Nanobody variants against the regulatory protein TetR

The surface this nanobody covers on TetR, a regulatory protein from Actinomycetes, runs from an arginine-rich loop across several helices, where hydrophobic side chains lie among charged ones.

Target sequence: MSERAGWAAGGAGGEDGGVAEPIASESPRRRGRRRAGADTRGALLEAARAEFGERGFDGATVRRIAERAGVDAAMVNHWFGGKEQLFVAALDFPIDIATILDRVLPGPPEELGARIIRTFLGVWDATGGAPLGTLIRSVASHETAAGMMREFVGTALAQRLVRPVAPDRHELRAALCGSQIIGLGMIRYVLRLEPIASAGHDEVVSATAPTLQRYLTGPLD

Starting nanobody: QLQLVETGGGLVKPGGSLRLSCVVSGFDIGLSRLAWVRQAPGKELEWVSTISGIFGFTYYEDSVRGRFTISTDNAKNTLYLQMSSLKPEDTAVYYCARELNLFRDEIVFDGPWGQGTQVTVSS

Here is the predicted structure of the unmutated complex.
Amino acid sequence: MSERAGWAAGGAGGEDGGVAEPIASESPRRRGRRRAGADTRGALLEAARAEFGERGFDGATVRRIAERAGVDAAMVNHWFGGKEQLFVAALDFPIDIATILDRVLPGPPEELGARIIRTFLGVWDATGGAPLGTLIRSVASHETAAGMMREFVGTALAQRLVRPVAPDRHELRAALCGSQIIGLGMIRYVLRLEPIASAGHDEVVSATAPTLQRYLTGPLD
Amino acid sequence: QLQLVETGGGLVKPGGSLRLSCVVSGFDIGLSRLAWVRQAPGKELEWVSTISGIFGFTYYEDSVRGRFTISTDNAKNTLYLQMSSLKPEDTAVYYCARELNLFRDEIVFDGPWGQGTQVTVSS
């Protein structure tokens, strides 16, 4: 699962001087990325992830989130419909899971554990861990967050990552993998426990991948 | 090969209804954040609605909330937009795309882009 096609056909040129995507005469597919509407929706999501991450659901307010985003508080209602929906959107992953799986699934099955950890570290660091960290902080006190965590483990880990490679006990192996991924996120981003919080990606992958690989494909006894 | 094909547009009177379809090939929509976006003549591309693939949450721009319903049929790998109470302001070419929020305050939509489907609402 792969490439995305870009600019709307018929771009007039002369805007910000952006480089055009490859010309359609060589490829029938459209490529590239586009923005739609004002970027206020994205600014609110970023501010919400920070505020919910710092203060939890109950401590965060629409007013404070809007101030952090530099917009009128009415825009929360406009783009999301309210605080609860904004919270759900802030916990939702910033990229689609299919794209993550496209990076992780190809390759030798005995190296899958390393690819999983490296990919999630890349995603976590690109966002400062905010979506996953906020979700992890919220699980104990907010049923929507707990439900999202259970769905992530049961769907993304169990059905898409573990089941294709595991010899048996797919649900148990997914839960064990989830414990390691969630635990790493808790230590690195929520608790910021040294030396894990500052460790380089290669070091963390090298140390944690063998355990994850055992859960994916090895003996559990 | 990745492909998104939009259908279901047409001419309809104000207050009418249409259902748009987006048939997806080459990836599993149950794992994707998918969106409907639209572009009226001479205007910028505008976000309409999003559905979260794994979690199934739905999001709507304010002017369509309560009138439009986004949904998926995972068995057919198809995204839908049920539109009701249509207004002339809804006139546009409608596209489906993956939704990405990769950085800070930016939300982007990723192709491959189809031809779109024209919705025209007029008396």

Residues are numbered sequentially along each chain, not by an antibody scheme. All structures and binding effects are computed, not measured, and may be mistaken.

The first mutant is F57S/F109I. In CDR2, F57 rests against target V88 and M148, while F109 in CDR3 touches target A36 and shares a backbone hydrogen bond with R34. The pair is disfavored by the calculation. No reliable pose emerges, so contacts cannot explain the result, and the start remains the running best.

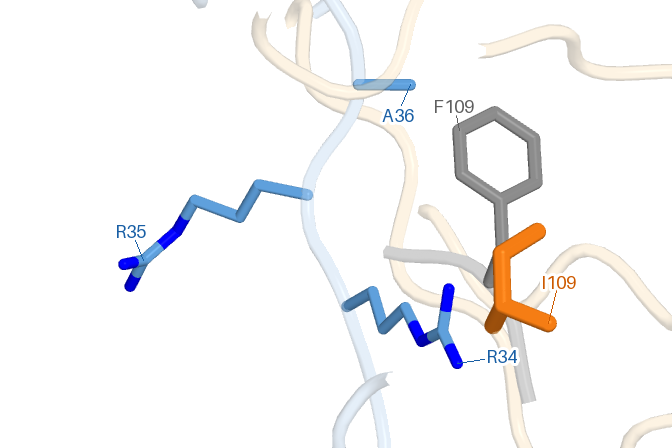
F109I laid onto the starting pose near target R34, R35 and A36, with the old side chain gray, the new one orange and target residues blue. Only one of the repeated predictions is pictured each time, with dashes for its possible hydrogen bonds; the description keeps to bonds found in a majority of the models.

E106G removes a CDR3 glutamate that forms a salt bridge with target R35. Predicted affinity increases, and this mutant becomes the running best. The glycine only grazes target R35 and D39, and the binder shifts, shedding some contacts elsewhere. The contacts do not explain the gain; glycine may allow a more comfortable loop conformation.

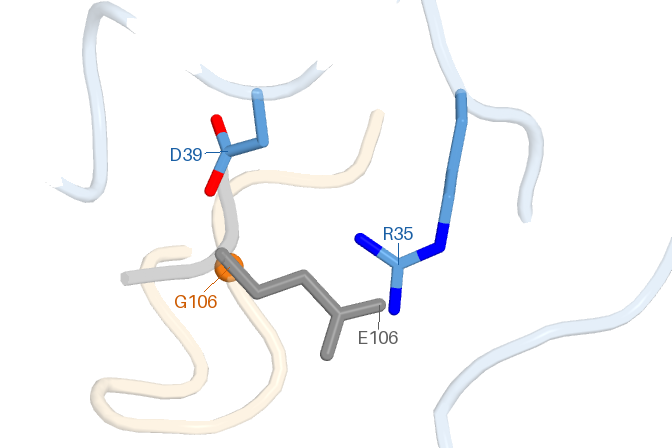
E106G beside target R35 and D39.

L34M/F57Y changes a CDR1 leucine with no persistent target contact and the ring lying against target V88 and M148. It scores above the running best, and both replacements are carried forward. M34 also makes no lasting contact, and Y57 keeps the same partners. Nearby, binder Y59 trades a hydrogen bond to target D92 for one to the A89 backbone and gains contact with target F80. CDR2 may be better seated, though neither replacement can be credited alone.

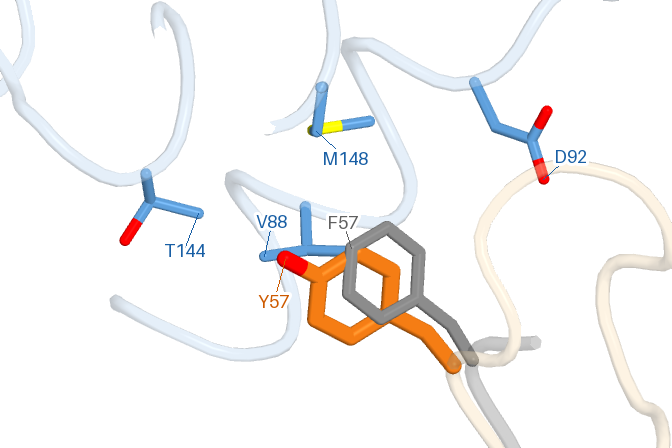
F57Y with target V88, D92, T144 and M148.

D28R reverses the charge of a CDR1 aspartate paired with target R160. The mutant is predicted to bind worse and is dropped. The salt bridge is gone, and the new arginine merely brushes target A98. A positive side chain probably fits poorly beside the target's own arginine.

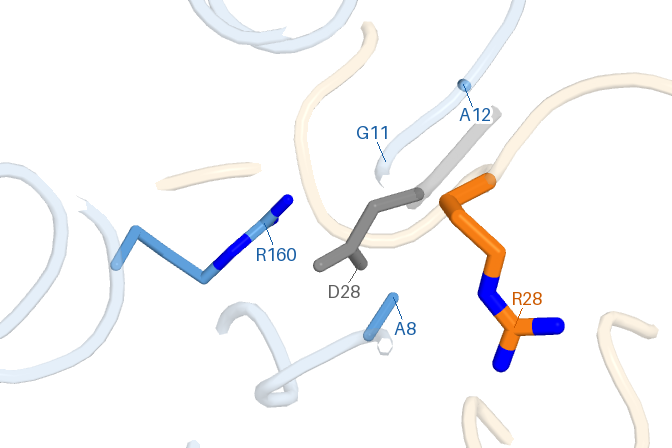
D28R with target A8, G11, A12 and R160.

Y57V/V108E replaces the ring over target V88 and M148 and a CDR3 valine lying against target R33 and R35. The predicted loss is large. E108 forms a salt bridge with target R33 but leaves R35, and V57 no longer reaches target M148. Binder L31 and I54 also lose hydrophobic contacts, suggesting that the charge pair cannot make up for poorer packing.

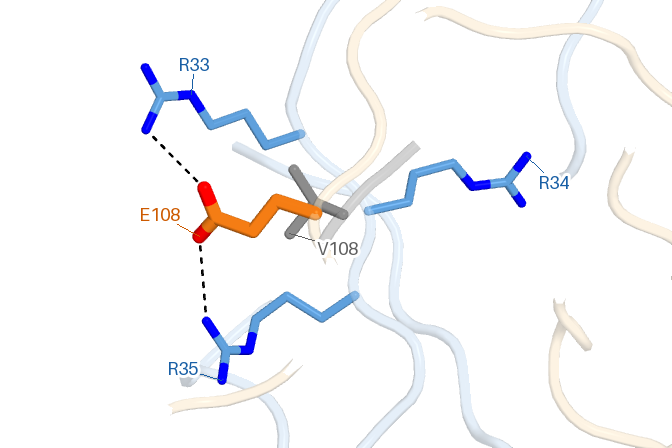
V108E beside target R33, R34 and R35.

In L31S/F55I, the CDR1 leucine sits among target I97, A98, L101 and R160, with a backbone hydrogen bond to A98. The CDR2 phenylalanine meets target D92, M148, E151 and F152. This mutant scores far below the running best. S31 holds no stable contact, I55 retains only target M148, and the pose moves. Both smaller side chains probably leave this largely hydrophobic patch underfilled.

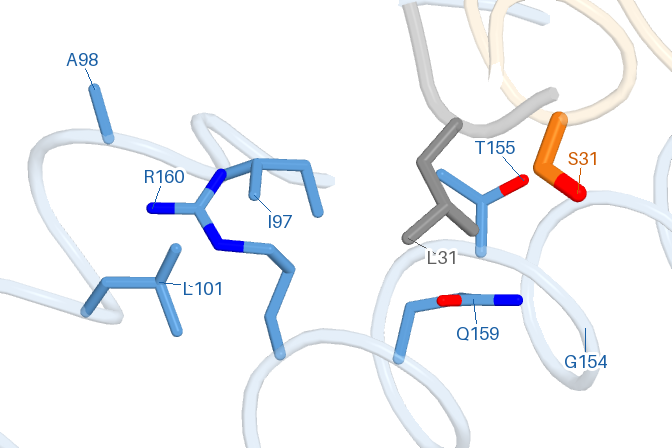
L31S with target residues including I97, A98, L101 and R160.

G106W/F109Y alters the glycine skimming target R35 and D39 and the phenylalanine against target R34 and A36. Predicted affinity decreases sharply. W106 lies on target R35 and Y109 preserves the old contacts, but the binder shifts, and its D105 and I107 lose backbone hydrogen bonds to target R35 and D39. Bulk at 106 may distort the loop, although the tyrosine could contribute.

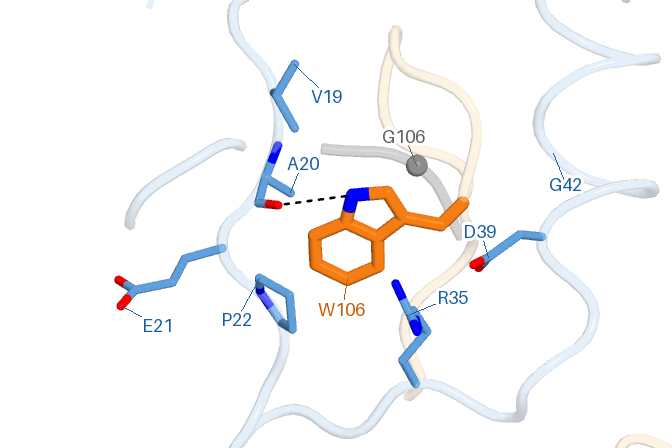
G106W with target residues including R35, D39 and G42.

I54W/G111Y enlarges a CDR2 isoleucine touching target I97 and F152 and a CDR3 glycine in faint contact with target G32. The calculation strongly disfavors it. W54 adds target E151 and A156 to its partners, and Y111 lies against target R31 and G32. Yet the pose changes and binder Y59 loses its hydrogen bond to target A89, so the rings may fit only by displacing the binder.

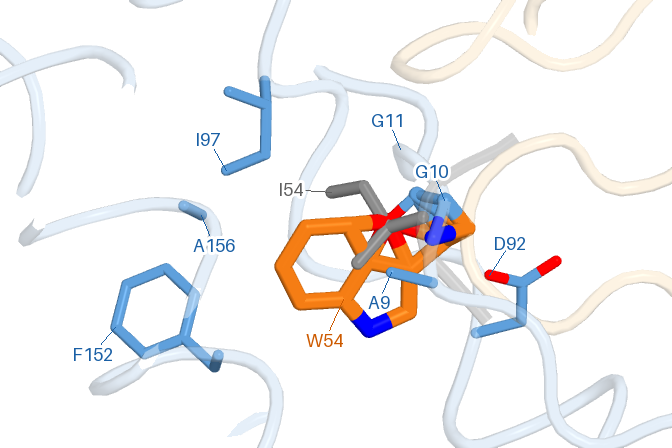
I54W with target residues including D92, I97, F152 and A156.

D28L/S32H changes two polar CDR1 residues: D28 pairs with target R160, and S32 hydrogen-bonds to target D96. The mutant is predicted to bind much worse. H32 keeps that bond and also contacts target A98, whereas L28 hardly reaches R160, and the binder moves. The missing salt bridge is a plausible cause, as with D28R, though the bulkier histidine may add to it.

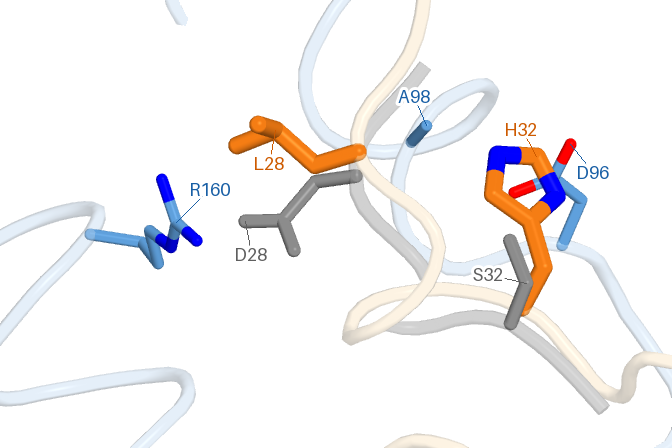
S32H and D28L with target D96, A98 and R160.

F103W enlarges a CDR3 ring that touches target T127. Predicted affinity is essentially unchanged, and the running best keeps F103. Tryptophan spreads across target R49, T127, A130 and P131, but binder R98 loses its salt bridge to target D96 and binder Y59 leaves target F80. These effects may cancel.

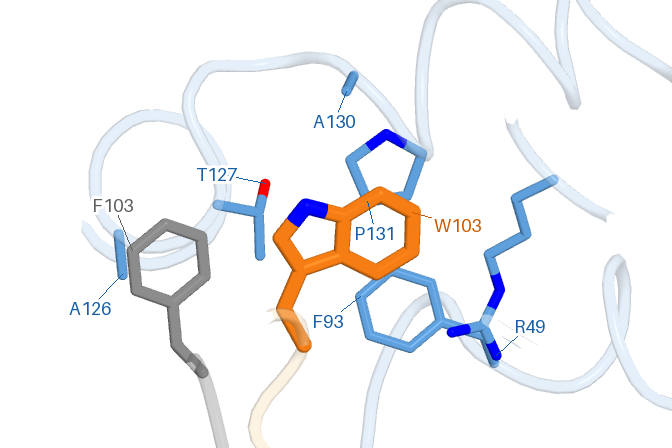
F103W with target residues including R49, T127, A130 and P131.

P112S replaces a CDR3 proline that only glances off target R30. A large predicted loss follows. Serine makes no consistent contact, the pose shifts, and distant binder residues L31 and I54 lose target I97 and F152, respectively. Because proline restricts the backbone, its value here is probably in shaping the loop.

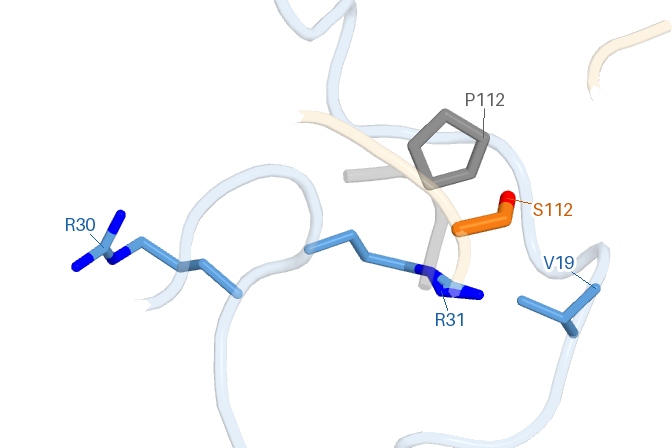
P112S with target V19, R30 and R31.

I107A shortens a CDR3 isoleucine that rests on target R41 and G42 and makes a backbone hydrogen bond to D39. It scores far below the running best. Alanine gives up those contacts for a backbone bond to target A36, and in the altered pose binder F103 leaves target T127. The isoleucine likely anchors this part of CDR3.

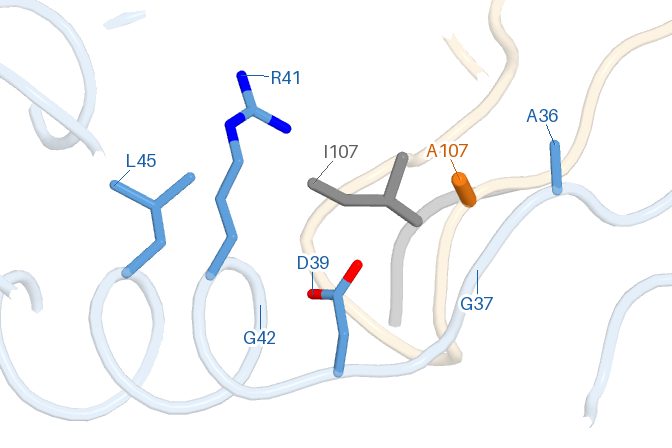
I107A with target A36, G37, D39, R41, G42 and L45.

I107Y/V108D changes the same isoleucine along with the valine against target R33 and R35. Predicted affinity decreases greatly. Y107 covers target R41, G42 and L45 but loses the bond to D39, while D108 forms a salt bridge with target R35 and leaves R33. The binder shifts too. Position 107 may need a particular shape, and again an acid at 108 fails to rescue the pair.

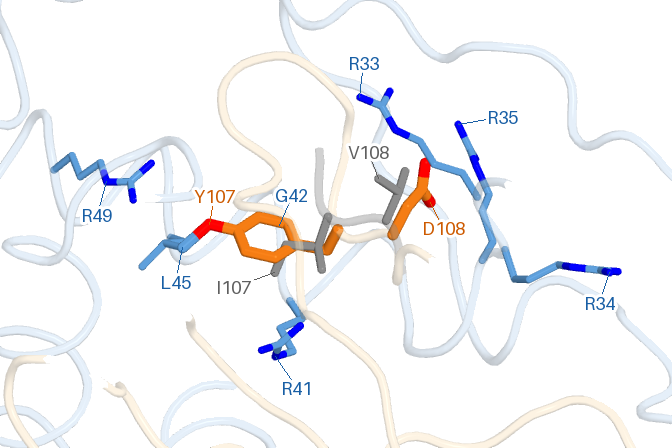
I107Y and V108D with target residues including R33, R35, R41, G42 and L45.

D105G/V108Y replaces a CDR3 aspartate whose backbone bonds to target R35, plus the valine touching target R33 and R35. The result is a predicted gain, giving a new running best. G105 keeps the backbone bond, and Y108 lies against both arginines while adding a hydrogen bond to R35. Binder N101 exchanges target P94 for target L45 and R49. An aromatic ring plausibly suits the flat charged ends of arginines, and glycine may ease the turn, but their effects are not separated.

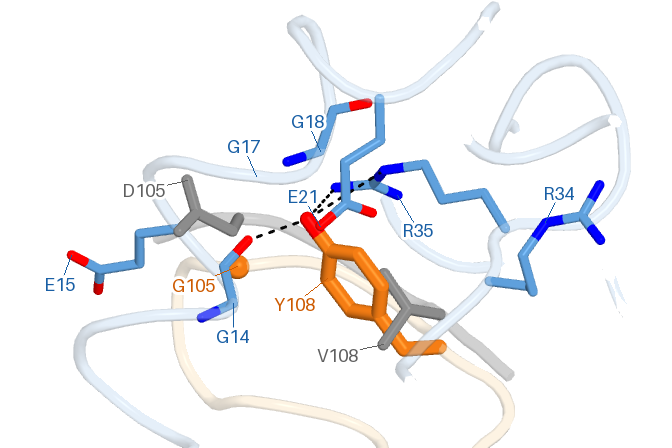
V108Y and D105G with target residues including E21, R34 and R35.

F55V/N101V changes the ring against target D92, F93, M148 and E151, and the CDR3 asparagine that touches target L45 and bonds through its backbone to R49. The mutant is heavily disfavored by the calculation. V55 reaches only target M148, and V101 contacts target L45 and R49 without the hydrogen bond. As the pose moves, binder L31 loses target A98 and L101. Together with L31S/F55I, this suggests a need for the ring at 55, though neither mutant isolates it.

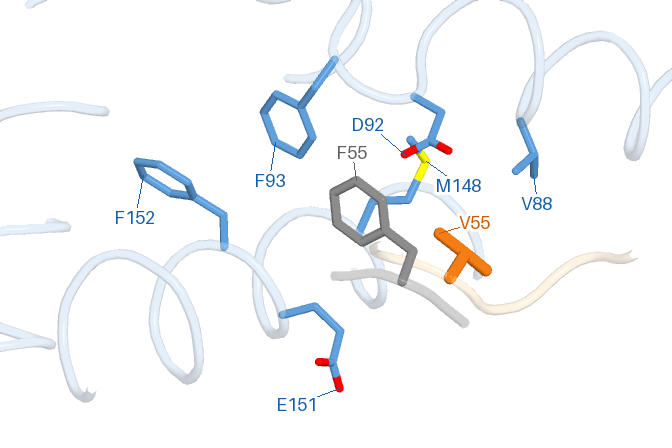
F55V with target V88, D92, F93, M148, E151 and F152.

The best design overall carries L34M/F57Y/D105G/E106G/V108Y. It is predicted to bind far better than the start, and its interface is modelled with confidence.

Final nanobody: QLQLVETGGGLVKPGGSLRLSCVVSGFDIGLSRMAWVRQAPGKELEWVSTISGIFGYTYYEDSVRGRFTISTDNAKNTLYLQMSSLKPEDTAVYYCARELNLFRGGIYFDGPWGQGTQVTVSS

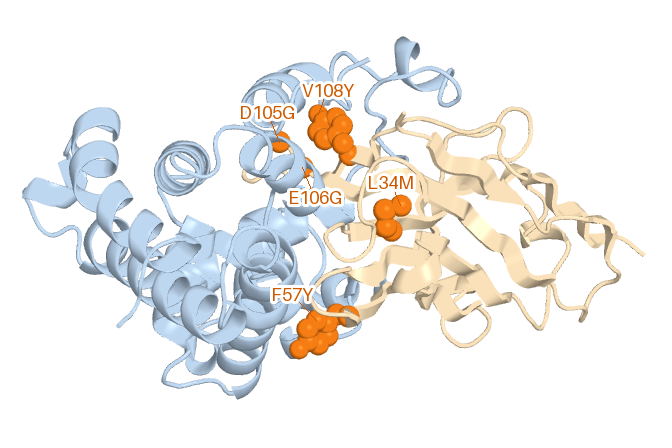
The final complex, with the target pale blue, the binder pale orange and side chains that differ from the start as orange spheres.

The predictions favor a binder that covers the target's hydrophobic patch with well-sized side chains: leucine at 31 against target I97 and L101, isoleucine at 54 against target I97 and F152, phenylalanine at 55 against target F93 and M148, and an aromatic ring at 57 over target V88. Beside this patch, they favor aspartate at 28 facing target R160.

Along the arginine-rich loop and the helix that follows it, the favored CDR3 has glycines at 105 and 106, isoleucine at 107 against target R41 and G42, tyrosine at 108 against target R33 and R35, and proline at 112. Single replacements support the choices at 28, 106, 107 and 112 and show that 103 tolerates tryptophan; the other preferences rest on pairs. The predictions argue against shrinking the hydrophobic anchors, putting an acid at 108 simply because arginines are near, or adding bulk at 54, 106 or 111, where new local contacts come with a displaced binder.